The target is secondary thiamine-phosphate synthase enzyme, or possibly one domain of it.

Target sequence: MFFEYSIKTDKRESLVDISNNILNAVTKSNIKNGIAIVFTPHTTSAITINENADPAVKKDIVKFLHEKIPENYGFSHYEGNSDAHLKSSFFGPSLTLIINDGEVILGTWQGVYFCEFDGPRSRKFYVKIMKD

Starting antibody Fv, numbered sequentially along each chain: VH: EVQLLQSGAELVRPGALVKLSCKASGFSFTRHFMHWVKQRPEQGLEWFGWIVAAYKEVIYDPKFQGKASITADTSSNTAYLQLSSLTSEDTAVYYCAGEDSDKSALAYWGQGTSVTVSS VL: DVLMTQTPLSLPVSLGDQASISCRSSQSLLNSDGDNRLEWYLQKPGQSPKLLIYKGSNRLSGVPDRFSGSGSGTDFTLKISRVEAEDLGVYYCFQNLDLIGTFGGGTKLEIK

Modelled complex:
């Protein structure tokens, strides 16, 4: 099962909670046991898991990345967005999630984030679900 | 001070093509959503689409895809709306509007460009 | 498609009255950050629209405090506590949640 999602990102840097898209994809697939791969095809975005219960956590992550990997660090890339490429490489483009008994296995505090590092814009991510 | 200055009024014939401009000043529009909005005489506002100039990314309301072409020139800080195959239904005022990234809302508006399609 | 329904279409008032304008969307406008992506605009005759309220309830700087936005999800309200002559015009709600924006049909605030 293969799903494509488009999202609108409002800022140059943000973490967008996409957990509900993934849960909906699993429900639509009717797959009870297997894996879901979440993938972004962009070199300036990423997929990660972190706390989604306290919004301060994602704000602190964005703040730290913005301050420690600044846009104007003196990079050589002519488009001027090497900070976004670096941030993308640190987080990675994909996650593998476990589907058990019709549910995506996540800890109490875990959410799945689409990481935007070079917005605002529309972005895509994919969910591929493989049955056991 | 943010300003969006739109091109002057157009009187055009059916079937023609017109290109409207929206020049931004005091506003770094290359990494902002720039929207186009149509208002027919005595009618409501109708959203056309947006562009993000830095990425040359455009999204249209499907109703206007093929009728409208939204472009931008980052060197002149100018967004464009091109309308083709004009009919009387295209007679309207066309606004450009800039989205504020923190508010995620259309905070900046041009003065509008009147387009009149007449035979 | 997200449909936006404004009521009433016309709202006659006396100066000093309270005014209330409703906007309903066919889908929830609440994003994953907990913000409602619903905006309110005023268009005075012969003028461009002007932003009043963003994210459902936040007044833009310079907008009088007699304007307030409320609601969440699918139902939103704009209230004017004491209508003044400068408040007359057409009010629009606008959803800006996903890729496609949608305006409501408008509400004309006018003197009785």
């Amino acid at each position: 099962m293969f799903f494509e999602y488009s999202i609108k990102t409002d800022k140059r840097e943000s973490l967008v909670d996409i957990s509900n898209n993934i849960l909906n994809a699993v429900t639509k697939s009717n797959i009870k046991n297997g894996i879901a791969i979440v993938f972004t095809p962009h070199t300036t975005s990423a997929i990660t898991i972190n706390e989604n219960a306290d919004p301060a956590v994602k704000k602190d992550i964005v703040k730290f990345l913005h301050e420690k990997i600044p846009e104007n660090y003196g990079f050589s890339h002519y488009e001027g967005n090497s900070d976004a490429h670096l941030k993308s490489s640190f987080f990675g483009p994909s996650l593998t999630l476990i589907i058990n008994d019709g549910e995506v296995i996540l800890g109490t505090w875990q959410g799945v984030y689409f990481c935007e590092f070079d917005g605002p814009r529309s972005r895509k991510f994919y969910v591929k679900i493989m049955k056991d | 001070e943010v300003q969006l200055l739109q091109s002057g009024a157009e009187l055009v014939r059916p079937g023609a093509l017109v290109k409207l401009s929206c020049k931004a000043s005091g506003f770094s529009f290359t990494r902002h959503f720039m929207h186009w909005v149509k208002q027919r005489p005595e009618q409501g506002l109708e959203w056309f689409g947006w562009i993000v100039a830095a990425y040359k990314e455009v999204i249209y309301d499907p109703k206007f895809q093929g009728k409208a072409s939204i472009t931008a020139d980052t060197s002149s800080n100018t967004a464009y709306l091109q309308l083709s195959s004009l009919t009387s239904e295209d007679t309207a005022v066309y606004y450009c509007a800039g989205e504020d990234s923190d508010k995620s809302a259309l905070a900046y508006w041009g003065q509008g460009t009147s387009v009149t399609v007449s035979s | 498609d997200v449909l936006m329904t404004q009521t009433p279409l016309s709202l006659p008032v006396s100066l000093g009255d309270q005014a209330s304008i409703s906007c309903r969307s066919s889908q929830s406008l609440l994003n994953s950050d907990g913000d409602n992506r619903l905006e309110w605009y005023l268009q005075k005759p012969g003028q461009s629209p002007k932003l009043l309220i963003y994210k459902g309830s936040n007044r833009l700087s310079g907008v009088p405090d007699r304007f307030s936005g409320s609601g969440s999800g699918t139902d939103f309200t704009l209230k004017i506590s004491r209508v003044e002559a400068e408040d007359l015009g057409v009010y629009y709600c606008f959803q800006n949640l996903d890729l496609i924006g949608t305006f409501g049909g408008g509400t004309k605030l006018e003197i009785k």

All structures and effects on binding described here come from computation, not experiment.

## Mutant 1

Problem: How does predicted affinity change with VH D102->K, VL D98->L and VL L99->F?

Solution: It falls sharply, and the starting design remains the template. In that design, VL L99 rests against target S6, K8 and S122, while VH D102 and VL D98 only graze target K11 and K8, respectively. The mutant has no reliable pose. Losing acids near lysines or crowding the leucine's site could each contribute.

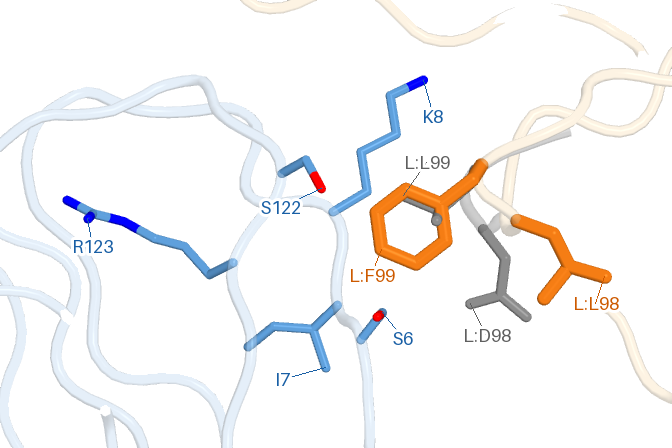
VL L99->F and D98->L near target S6, K8 and S122, with old side chains gray, new ones orange and target residues blue. These views use one predicted model apiece and draw its polar contacts as dashes; the discussion ignores those that don't recur across predictions.

## Mutant 2

Problem: What would you expect VH S101->D, D102->T and S104->K to do to binding?

Solution: They probably weaken it, so the template stays. VH S104 hydrogen-bonds to target D10. The lysine lies against D10 and bonds to its backbone, but forms no salt bridge despite the opposite charge. VH positions 101 and 102 also lose their faint contacts around target D10 and K11.

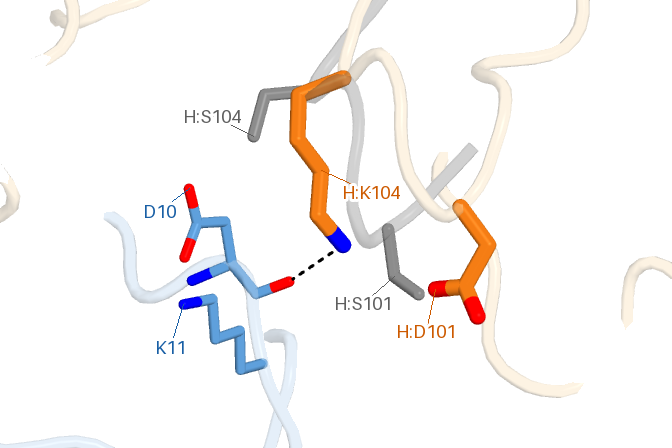
VH S104->K and S101->D beside target D10 and K11.

## Mutant 3

Problem: Would VH E57->D with VL N31->D hurt the modelled grip on the target?

Solution: No, the predicted grip improves, and this mutant becomes the template. At VH 57 in CDR-H2, aspartate keeps the hydrogen bonds to the backbone and side chain of target S122, although glutamate's packing against R121 and S122 goes. VL 31 has no lasting contact before or after, and VL R37 now lies near the like-charged target K8. These contacts do not explain the gain, and neither edit can be credited alone.

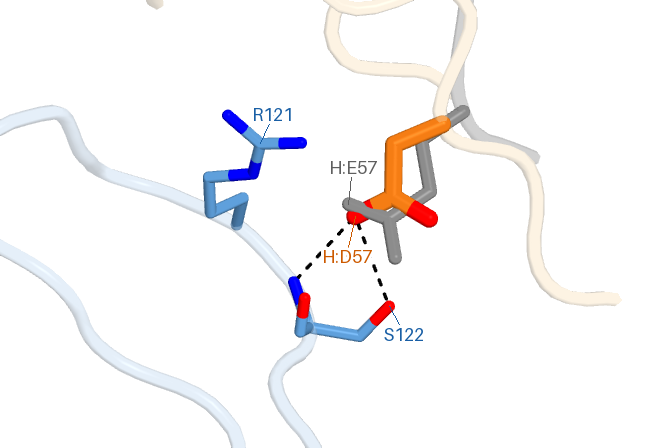
VH E57->D beside target R121 and S122.

## Mutant 4

Problem: How does VH F33->L with VL L97->M compare with the template on predicted binding?

Solution: It comes in behind and is dropped. VH F33, in CDR-H1, lies against target K8, P120 and R121, whereas leucine reaches only P120. VH Y55 also loses target G119, and VL 97 loses its slight touch on target K8. New packing by VH I59 and VL L99 apparently cannot compensate. A broad ring may cover proline and the long stems of lysine and arginine better than leucine does.

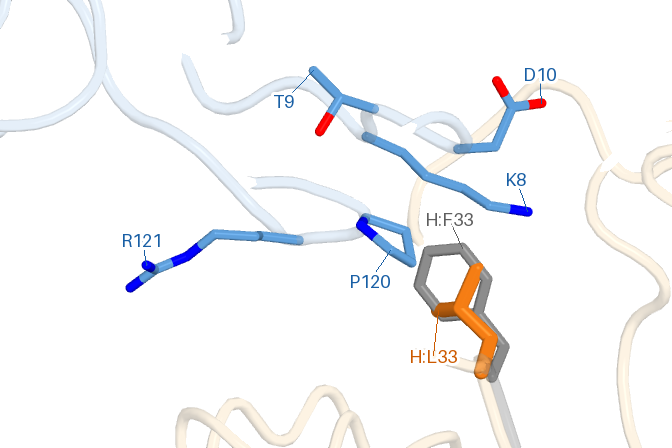
VH F33->L among target K8, P120 and R121.

## Mutant 5

Problem: Does VH F33->W with VH Y55->R hurt or help predicted binding?

Solution: It hurts, and the template stands. Tryptophan keeps the phenylalanine's partners, adds target S122 and hydrogen-bonds to the backbone of target T9. VH Y55, however, had packed against target D118, G119 and R121, with hydrogen bonds to D118 and G119. Arginine trades those bonds for a salt bridge to D118 and brings positive charge beside R121. That exchange may be the cost, though tryptophan is not tested alone.

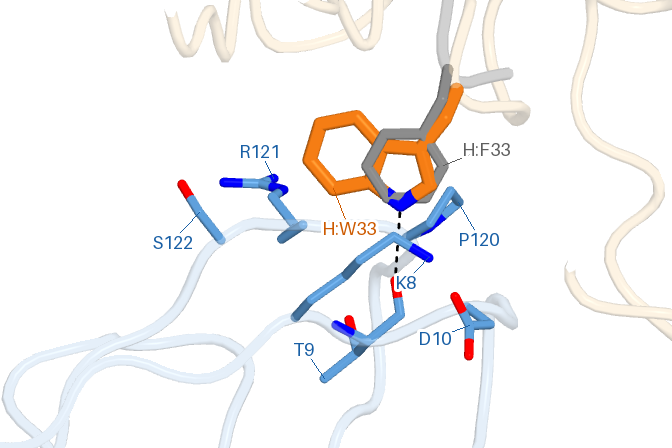
VH F33->W with target K8, T9, P120, R121 and S122.

## Mutant 6

Problem: What happens to predicted affinity with VH V52->E and VL D33->G?

Solution: It drops steeply, leaving the template unchanged. No trustworthy pose emerges. In the template, VH V52 brushes target P120, and VL D33 in CDR-L1 forms a salt bridge with target K58. Glycine cannot make that bridge, and glutamate would put a charge beside a nonpolar ring, so either edit could be responsible.

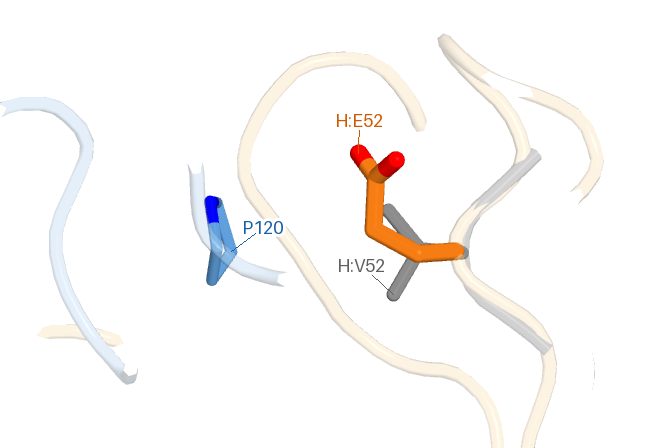
VH V52->E near target P120, with the mutant overlaid on the earlier pose.

## Mutant 7

Problem: What do you expect from VH F33->Q together with VL N96->K?

Solution: Probably much weaker binding, so neither edit is kept. The mutant cannot be placed with confidence, but both original residues touch target K8: VH F33 by packing and VL N96 by a hydrogen bond. Glutamine removes the aromatic surface, and the new lysine would plausibly repel K8.

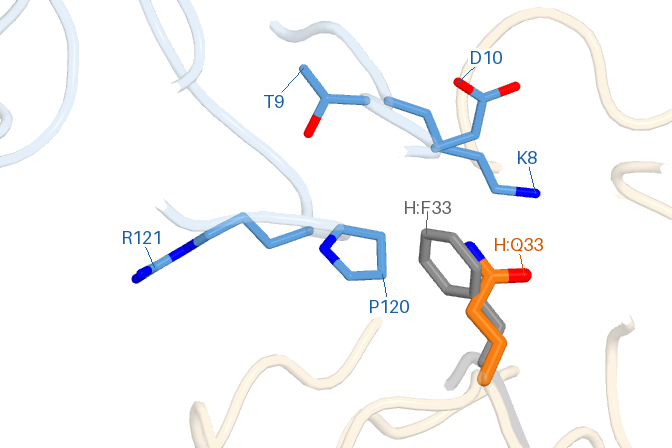
VH F33->Q superimposed on the earlier pose, near target K8, P120 and R121.

## Mutant 8

Problem: Would VH S104->G with VL G101->A loosen the predicted grip?

Solution: No, it should hold about steady, and the template is retained. In this template VH S104 only skims target D10, and glycine gives that up. VL 101 makes no regular contact in either form. Contacts appear elsewhere, including VH W50 against target K8, without a net benefit. The serine seems dispensable here.

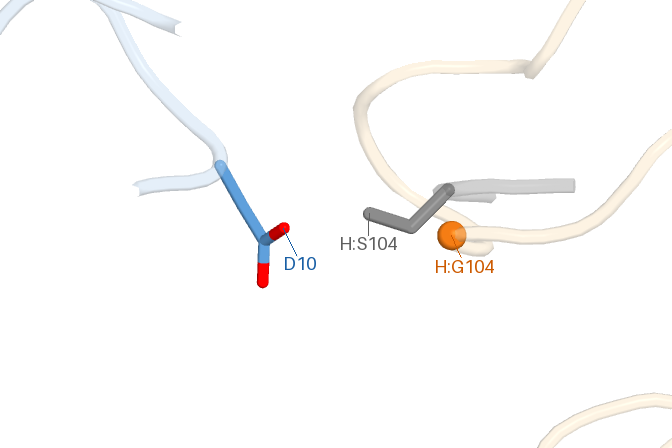
VH S104->G beside target D10.

## Mutant 9

Problem: Where does the mutant with VH K103->L, VH S104->L and VL D98->E stand against the template?

Solution: Ahead on predicted binding, making it the new template. VH L104 in CDR-H3 packs against target D10, which serine scarcely reached. VH 103 stays out of contact, and VL 98 still just grazes target K8. Elsewhere, VH I59 meets target S122, VL L99 meets target I7, and VL N96 gains a backbone hydrogen bond with target K8, while VH R31 stops packing against target R12. A snugger fit may explain the gain, which belongs to the edits jointly.

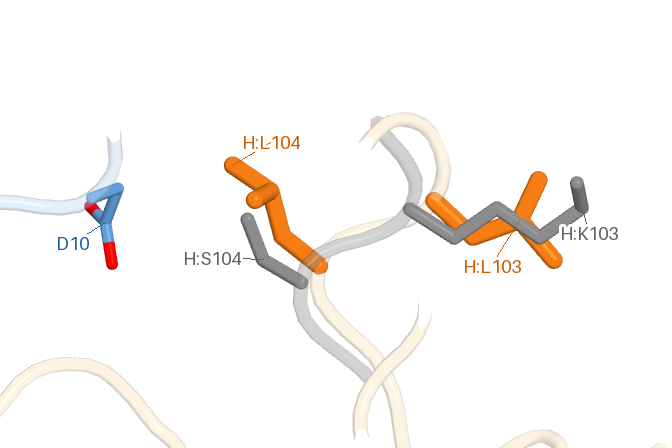
VH S104->L and K103->L, shown with target D10.

## Mutant 10

Problem: Do VH R31->G, VH F33->V and VL D33->V help or hurt predicted binding?

Solution: They hurt badly and are discarded. There is no dependable pose to inspect. The edits remove the side chains that form salt bridges from VH R31 to target E71 and from VL D33 to target K58, along with the ring at VH 33. Any relief from removing positive charge near target R12 is apparently outweighed.

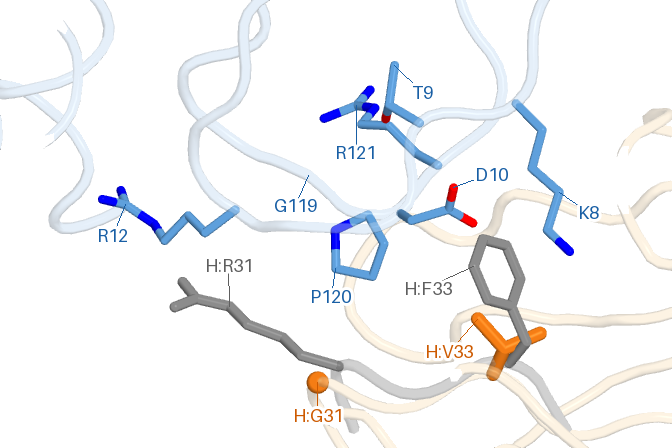
VH R31->G and F33->V laid over the earlier pose, with target K8, R12, P120 and R121.

## Mutant 11

Problem: How does predicted affinity respond to VH S28->D, VH A54->K and VL N36->D?

Solution: It stays about level, and the template is kept. None of the original residues touches the target consistently, nor do the new aspartates. VH K54 approaches the acidic target E71 and D118, but its contact is marginal and no salt bridge forms.

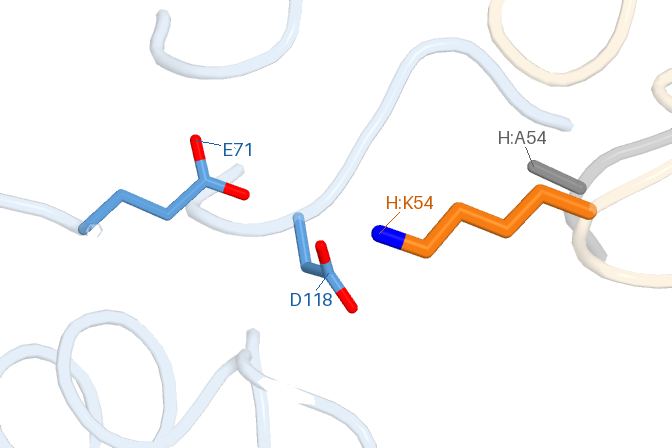
VH A54->K near target E71 and D118.

## Mutant 12

Problem: What would you expect VH F33->W, VH D57->T and VL E98->R to do?

Solution: They probably weaken binding greatly, and none is carried forward. No convincing pose is found. Threonine may disturb the hydrogen bonds from VH 57 to target S122, and arginine reverses the charge at VL 98, close to target K8. Tryptophan found a pose in mutant 5, so it need not be the cause, though both mutants carrying it fall behind.

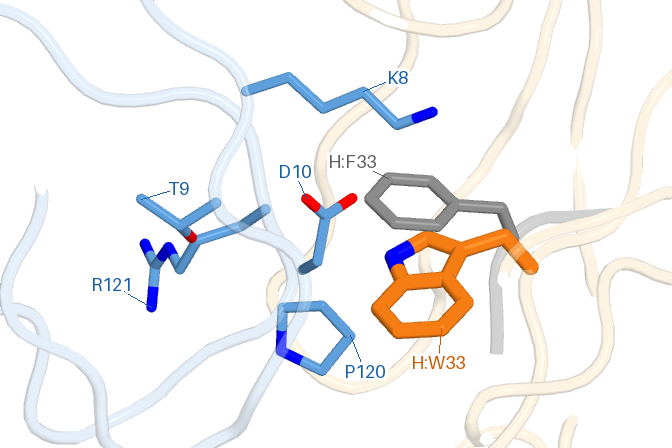
VH F33->W placed on the earlier pose, among target K8, P120 and R121.

## Mutant 13

Problem: Would VH H32->S, VH K56->R and VL N36->D harm the modelled grip?

Solution: No, predicted binding is essentially unchanged, as is the template. None of these positions holds a contact with the target before or after, which probably explains the tolerance even though their neighbours VH F33 and Y55 are in the interface.

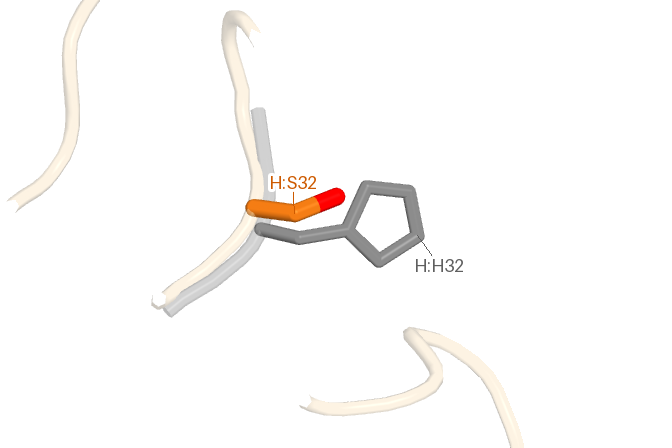
VH H32->S, with no target residue close enough to draw.

## Mutant 14

Problem: How does the combination of VH Y55->F, VH D57->S and VL L99->W measure up to the template?

Solution: Far behind on predicted binding, so it is set aside. VH F55 still packs against target D118, G119 and R121 but, lacking the hydroxyl, loses tyrosine's hydrogen bonds. VH S57 keeps only the bond to the backbone of target S122. VL W99 touches just target S6, where leucine also reached I7, K8 and S122. The salt bridge from VH R31 to target E71 disappears too. These losses probably add up.

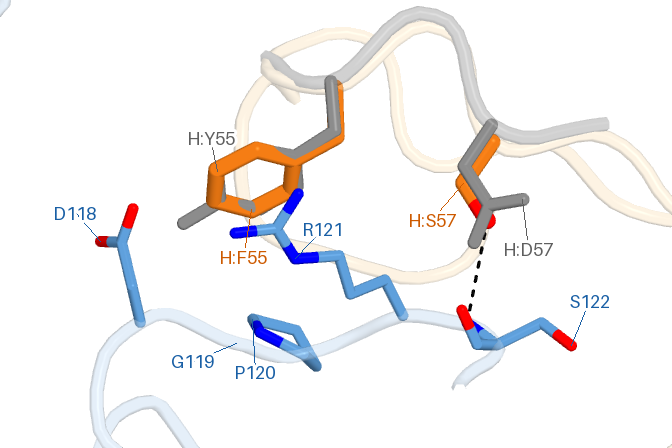
VH Y55->F and D57->S beside target D118, G119, R121 and S122.

## What the predictions favor

The best design is mutant 9, carrying VH E57->D, K103->L and S104->L with VL N31->D and D98->E. It is predicted to bind better than the start, with a confidently modelled interface.

Final sequence: VH: EVQLLQSGAELVRPGALVKLSCKASGFSFTRHFMHWVKQRPEQGLEWFGWIVAAYKDVIYDPKFQGKASITADTSSNTAYLQLSSLTSEDTAVYYCAGEDSDLLALAYWGQGTSVTVSS VL: DVLMTQTPLSLPVSLGDQASISCRSSQSLLDSDGDNRLEWYLQKPGQSPKLLIYKGSNRLSGVPDRFSGSGSGTDFTLKISRVEAEDLGVYYCFQNLELIGTFGGGTKLEIK

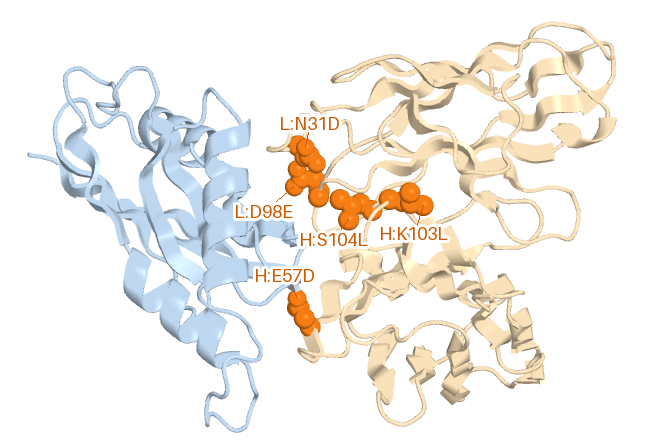
The final complex, with the target pale blue, the binder pale orange and side chains that differ from the start as orange spheres.

The predictions favor close packing across target S6 to D10 and D118 to S122, using phenylalanine at VH 33 and leucine at VL 99 and VH 104, supported by VH W50 and I59. They favor hydrogen-bonding side chains alongside: tyrosine at VH 55 for target D118 and G119, aspartate at VH 57 for target S122, and asparagine at VL 96 for target K8.

Salt bridges complete the modelled interface: VH E99 to target K8, VH R31 to target E71, VL D33 to target K58 and VL R37 to target D10.

Since edits always came in groups, the cautions are inferences. The predictions argue against replacing VH F33 or Y55, putting bulky aromatics at VL 99, removing the acid at VL 33, or adding positive charge near target K8 and R121.